A tryptophan in a surface loop is the most distinctive residue of this site on fast-type myosin-binding protein C. Beside its loop lie strands bearing a phenylalanine and several charged side chains. The binder is a 75-residue miniprotein that meets this surface with two strands, two helices and a loop. All structures and binding effects described here are computed estimates, which only experiment could confirm.

The target sequence is: GSSGSSGAEEPTGVFLKKPDSVSVETGKDAVVVAKVNGKELPDKPTIKWFKGKWLELGSKSGARFSFKESHNSASNVYTVELHIGKVVLGDRGYYRLEVKAKDTCDSCGFNIDVEAPR

The starting binder sequence is: QNYGFKFTMIFEVDGKIIDSVENKAGPREVLRKKFKKELKKLKKKKGLSDKEYKRLLKQVDKNVDEMMKEIAAAQ

Predicted complex (target, then binder):
């Protein structure tokens, strides 16, 4: 109640937790996580990840890219993850996450920074 | 021309996404025509005003140009 942590982040649209930007060294794995409120969705969502604003990450992106989804039925929260193995400097940049179910659609952006090893 | 990449166009009104549409990558004019056709359908479905529709037509042109830059950089 009076803890003073109120208003640190308000949910907007369908996201309970938007992806945080990450920083990772080359050769290490990057993991970006978001949480989606199933209560704001009419159906199971379709999740898409993008490098840049428009270009979908998927089978063409190569074996280093993988995507995980899970659903907690009690809370009706979807956890969605982008995994990039053995990151390279070219993985730096802006990314977008899209969540869509029927007529409900939302998205948000984040950044991946990549540091060269010393 | 189709390099196995896919784009997803978004349509926004007042800062809110009202729809998104996926399409395979391709020549600029093919994408432009495809997304404008989808926008015309969306105008009817969502009852968009002529002003909103015209603004979204310009947004499509801008976004397709950005898509062309993104696919060029990915190749």

In the starting model, the tryptophan, target W54, is surrounded by binder F7, I10, N63, E66, M67 and E70. The binder's first strand pairs its backbone with target W54 and E56, while its second reaches target K48, E98, K100 and C105 to S107. Each candidate is made from, and compared with, the best design so far, called the template.

There is reason to expect that F5Y makes binding to the target stronger. In the binder's loop, F5 rests against target L55 and K60, whereas Y5 keeps only the contact with L55. Tyrosine preserves an aromatic ring beside the leucine and adds a hydroxyl that may suit a partly exposed position, although the contacts do not explain the gain. F5Y enters the template.

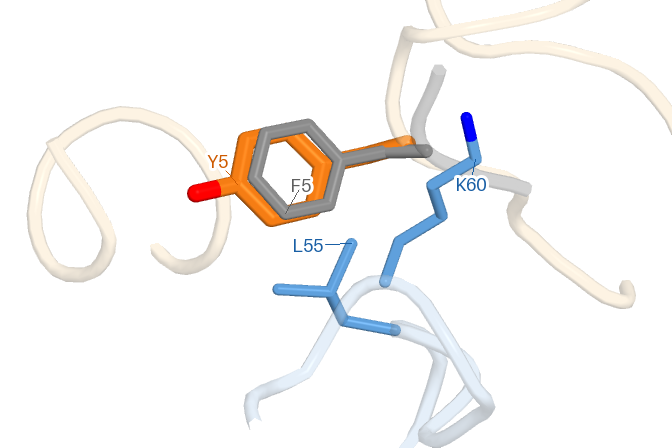
Binder F5Y beside target L55 and K60, with the old side chain in gray, the new one in orange and target residues in blue. The close-ups each come from a single predicted structure, whose polar contacts are dashed; the text goes by what most predictions agree on, which may be fewer bonds.

With T8S, the modelled binder appears to bind the target much less tightly. On the first strand, serine retains threonine's packing against target F50 and its backbone pairing with W54, but loses the hydrogen bond from its backbone to target R96. Binder E66 also loses its hydrogen bond to target W54, and binder E70 its contact with target G52. Removing a methyl group may thus shift how the binder sits, and the template keeps T8.

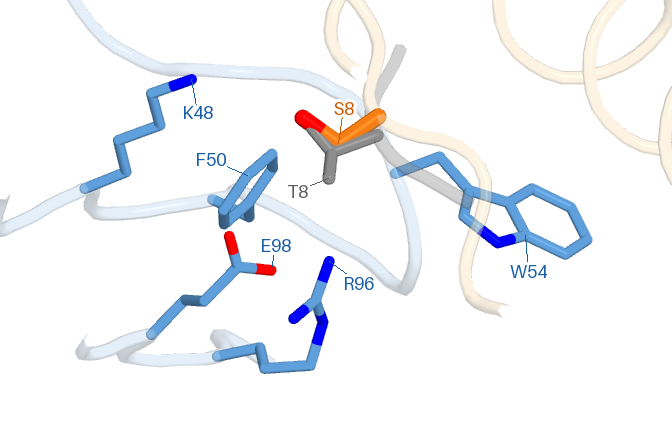
Binder T8S with target K48, F50, W54, R96 and E98.

Following F7L and N63F together, predicted binding is greatly reduced. In the template, F7 of the first strand lies against target W54 and L55, and N63 of the second helix also touches W54. The candidate cannot be placed reliably on the target, so its contacts are unknown. Removing one ring and adding another may distort the space around the tryptophan, but neither replacement can be blamed individually, and both are dropped.

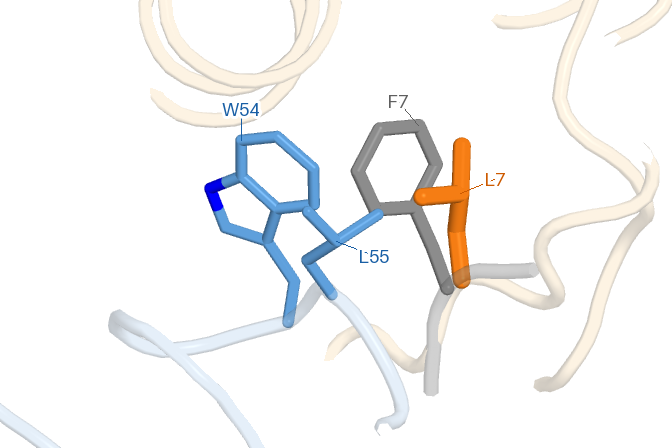
Binder F7L with target W54 and L55.

For the variant combining Y3A and T8S, the computed affinity improves. Binder loop position 3 only grazes target K60, whether as tyrosine or alanine. S8 now makes all the contacts of T8, including the backbone hydrogen bond to target R96. Since T8S alone fares poorly on the same template, the difference between the two candidates lies with Y3A, perhaps because a smaller loop residue lets the strand settle. Whether serine itself contributes is unresolved. Both replacements are carried forward.

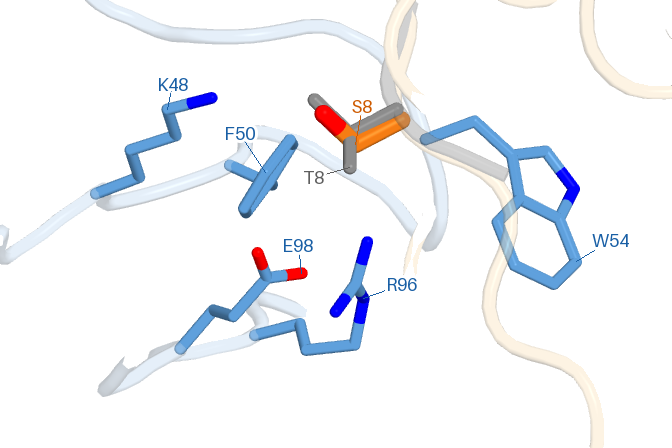
Binder T8S, made alongside Y3A, with target K48, F50, W54, R96 and E98.

The predicted outcome of E70Y is a large loss of affinity. From the second helix, E70 lies against target G52 and W54 and hydrogen-bonds to the backbone of K53, W54 and L55. A carboxylate can accept bonds from several backbone amides at once, an arrangement that a bulky phenol probably cannot reproduce. No dependable bound structure emerges for Y70, and the glutamate stays.

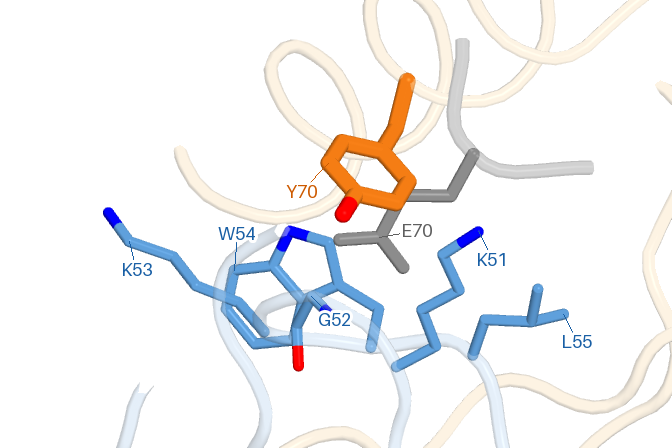
Binder E70Y with target residues K51 to L55.

With I17F, the binder is expected to grip the target far worse. I17, on the second strand, sits against target C105, D106 and S107, while the phenylalanine candidate has no well-defined position on the target. A compact, branched side chain plausibly fits against this stretch of strand where a longer, rigid ring does not. The template is unchanged.

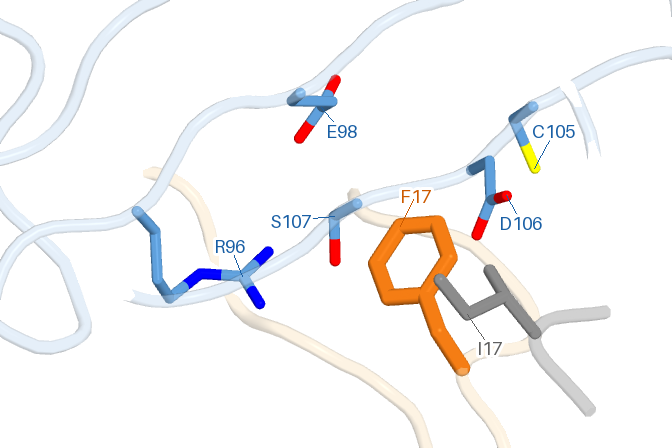
Binder I17F with target R96, E98, C105, D106 and S107.

There is reason to expect that N63D weakens binding. Aspartate touches target W54 from the second helix just as asparagine does, but the surroundings rearrange. Binder I10 gains packing against target K53, and binder E66 against W54. Meanwhile E66 loses its salt bridge to target K53, binder S8 its backbone bond to target R96, and binder E70 its contact with target G52. An added negative charge about one helical turn from E66 may unsettle this polar network. N63 is retained.

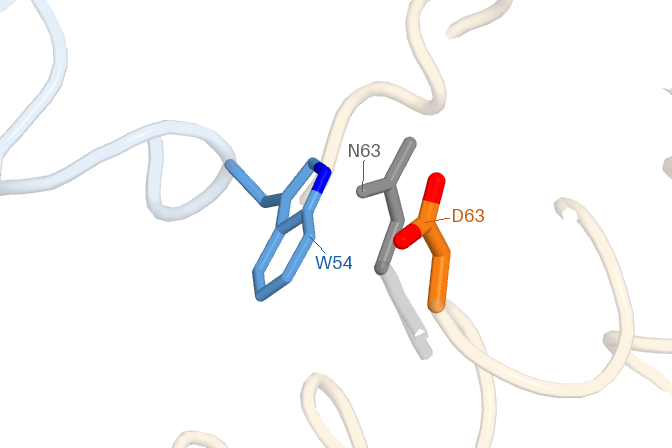
Binder N63D beside target W54.

With E22S, the binder appears in the model to bind much less tightly. E22, on the second strand, forms a salt bridge with target K48 despite lying near the like charge of target E56. Serine scarcely reaches either residue. The lost attraction seems to outweigh any relief from repulsion, and the replacement is set aside.

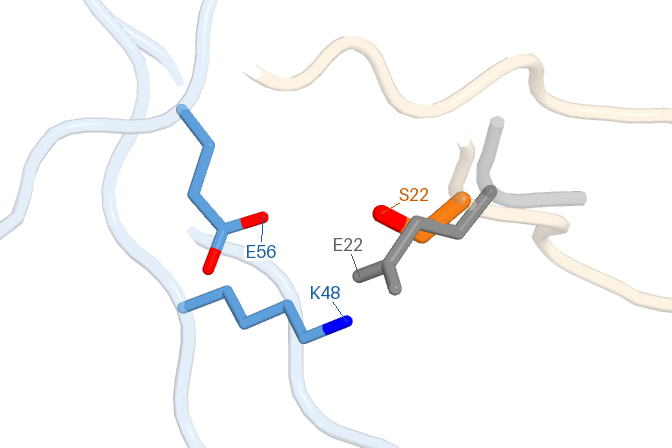
Binder E22S with target K48 and E56.

Following I17T and E22R, both on the second strand, computed binding falls sharply. The template's packing against target C105 to S107 and its salt bridge to target K48 give way to a complex too uncertain to interpret. Threonine offers less nonpolar surface than isoleucine, and arginine, though it might attract target E56, would bring a positive charge near K48. Either could be responsible, and neither is kept.

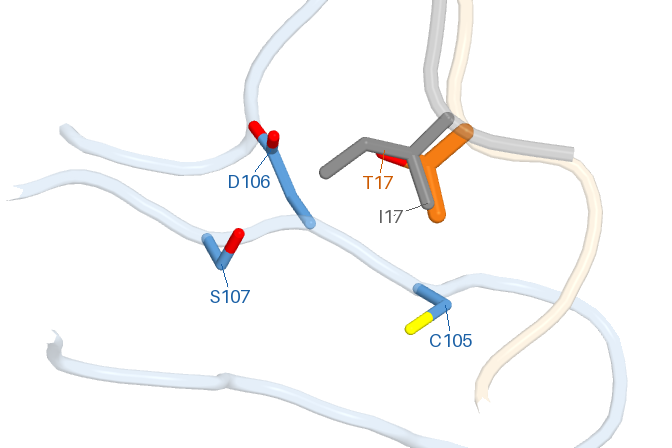
Binder I17T with target C105, D106 and S107.

For the E70K variant, the predicted affinity declines steeply. Lysine reverses the charge and cannot accept hydrogen bonds from the backbone of target K53, W54 and L55 as glutamate can. The model offers no trustworthy new contacts, but the result agrees with E70Y in suggesting that this target loop favors a carboxylate. The template again keeps E70.

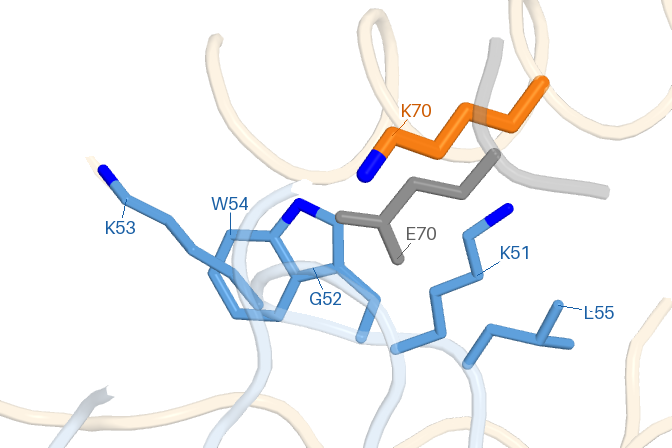
Binder E70K with target residues K51 to L55.

For I10L, the predicted outcome is a gain of affinity. On the first strand, isoleucine touches target W54, whereas leucine lies against target R96 and S107. The two side chains are equal in size but branch at different carbons, which may let leucine reach the target's strands and the aliphatic part of the arginine. W54 still has several other binder residues around it. I10L joins the template.

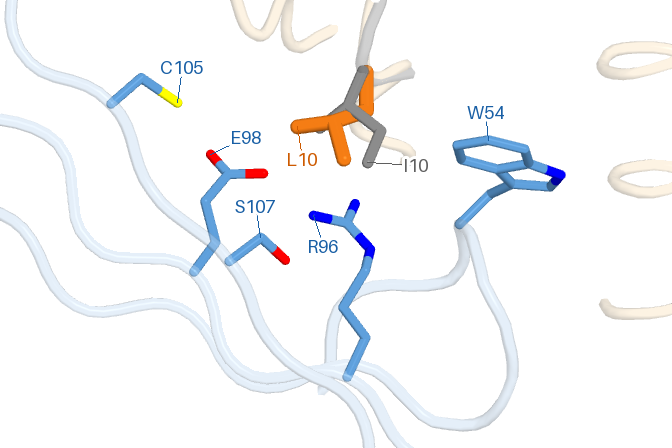
Binder I10L with target W54, R96, E98, C105 and S107.

With K6Y and L10R, the binder is predicted to grip the target far worse. In the template's first strand, K6 pairs its backbone with target E56 and rests against that residue, while L10 meets target R96 and S107. The candidate finds no reliable binding arrangement. Tyrosine removes a positive charge near E56, and arginine adds one near R96; both are plausible penalties, but their effects cannot be separated. The pair is discarded.

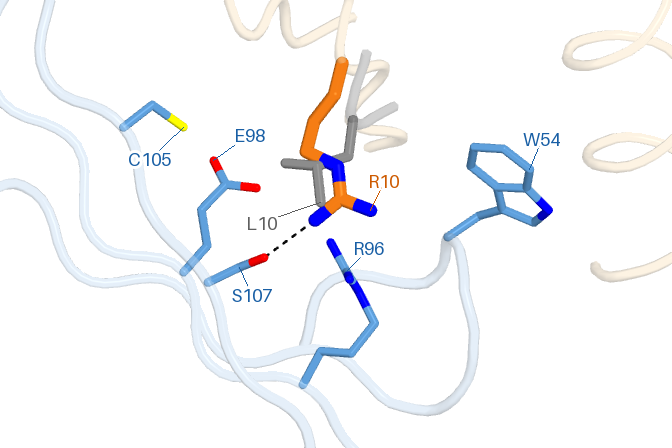
Binder L10R with target W54, R96, E98, C105 and S107.

There is reason to expect that S8L makes binding much weaker. S8 lies against target F50 where the binder's backbone bonds to target W54 and R96, and with leucine the placement of the binder becomes uncertain. The close approach of the chains probably leaves room for serine or threonine but little more. Serine remains in the template.

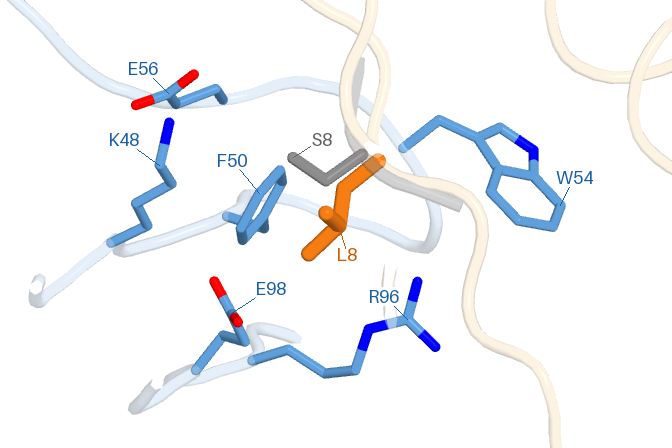
Binder S8L with target K48, F50, W54, E56, R96 and E98.

With Y5D and K6E, the modelled binder appears to hold the target far less tightly. Y5 covers target L55 and K6 lies along target E56 in the template, but no contacts can be assigned with confidence to their acidic successors. Loss of the ring and repulsion from E56 are both reasonable explanations, which this candidate does not distinguish. Neither replacement goes forward.

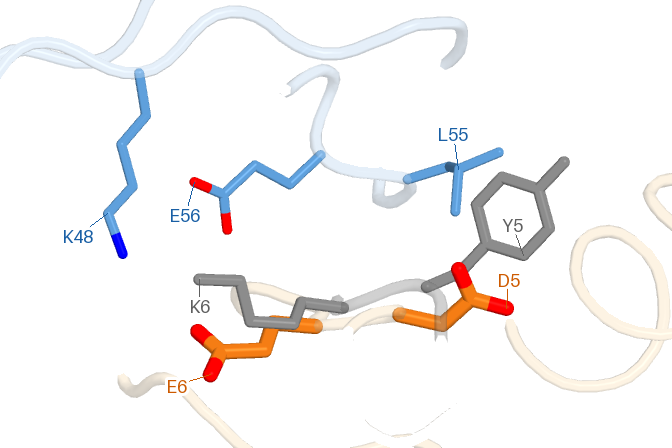
Binder Y5D and K6E with target K48, L55 and E56.

Following F7Y, predicted binding is greatly reduced. The ring still contacts target W54 and L55, and binder E70 even gains a hydrogen bond to W54. However, the bonds from binder S8 to target R96 and from binder E66 to W54 disappear, as does the contact of E70 with target G52. The same hydroxyl that is favorable at loop position 5 may here displace neighbors in a more enclosed part of the interface. F7 is retained.

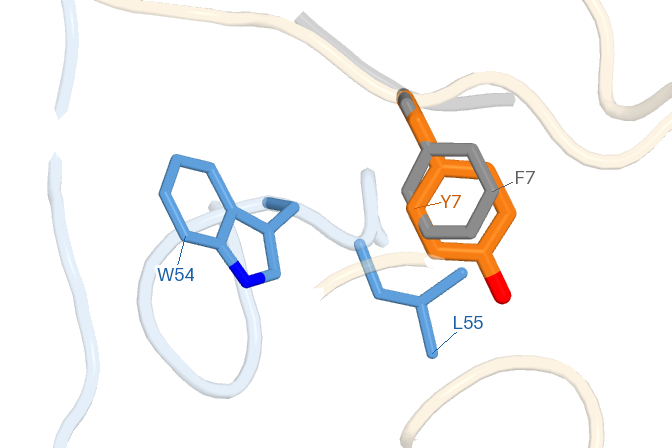
Binder F7Y with target W54 and L55.

For the E70Q variant, the computed affinity declines sharply. Glutamine gives up the bonds to the backbone of target K53, W54 and L55, instead bonding to the backbone of K51 and leaning on L55. Elsewhere, binder S8 loses its bond to target R96, binder L10 its contact with target S107, and binder E66 its salt bridge to target K53. Because glutamine nearly matches glutamate in shape, this is the clearest indication that the charged carboxylate itself matters. E70 stays.

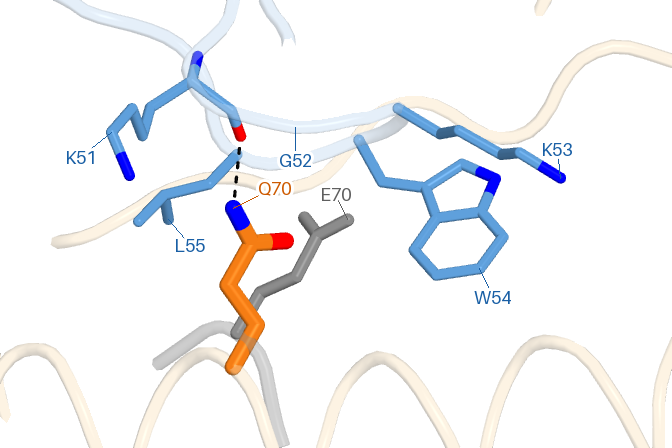
Binder E70Q with target residues K51 to L55.

The predicted outcome of L10M is a large loss of affinity. Methionine touches target R96 and S107 as leucine does, so the local contacts do not account for the difference. Farther away, binder S8 and E66 lose their respective hydrogen bonds to target R96 and W54, and binder E70 parts from target G52. A flexible, unbranched side chain may brace the binder less well, and the template keeps leucine.

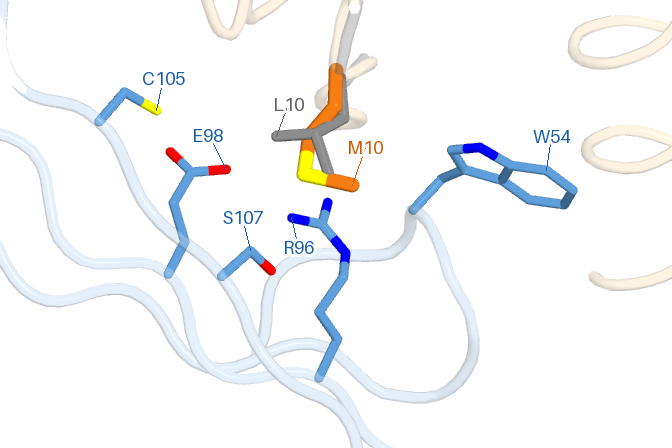
Binder L10M with target W54, R96, E98, C105 and S107.

The best design overall carries Y3A, F5Y, T8S and I10L. It is predicted to bind far better than the starting binder, and its interface is modelled with confidence.

Its sequence is: QNAGYKFSMLFEVDGKIIDSVENKAGPREVLRKKFKKELKKLKKKKGLSDKEYKRLLKQVDKNVDEMMKEIAAAQ

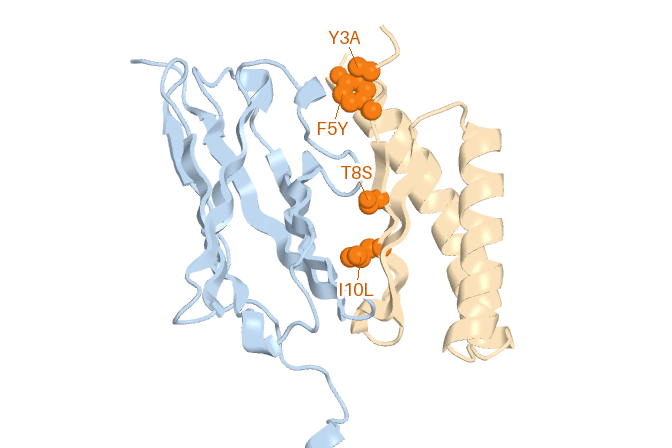
The whole final complex, with the target in pale blue, the binder in pale orange and the side chains that differ from the start as orange spheres.

Taken together, the predictions favor a binder that encloses target W54 while satisfying the backbone of its loop. This calls for glutamate at binder position 70, where tyrosine, lysine and glutamine all fare much worse, along with phenylalanine at 7 and a neutral asparagine rather than aspartate at 63. The first strand pairs with target W54 and E56 and does best with a small residue at position 8, although serine is favored only in the company of alanine at 3. Tyrosine at binder position 5 covers target L55.

Against the target's strands, the predictions favor branched aliphatic side chains, leucine at binder position 10 and isoleucine at 17, and a glutamate at 22 to pair with target K48. Binder D19, S20, K45, E66 and M67 add further contacts, but their preferences are untested. The changes to avoid are added bulk at binder positions 8 and 17, a hydroxyl on the ring at 7, methionine at 10, and loss of the carboxylate at 22 or 70; the case against new like charges near target K48, E56 and R96 rests only on paired replacements. Even conservative replacements can lower predicted affinity while keeping their own packing, and such losses repeatedly coincide with disturbance of the bond to target R96 and of the second helix's hold on the tryptophan loop.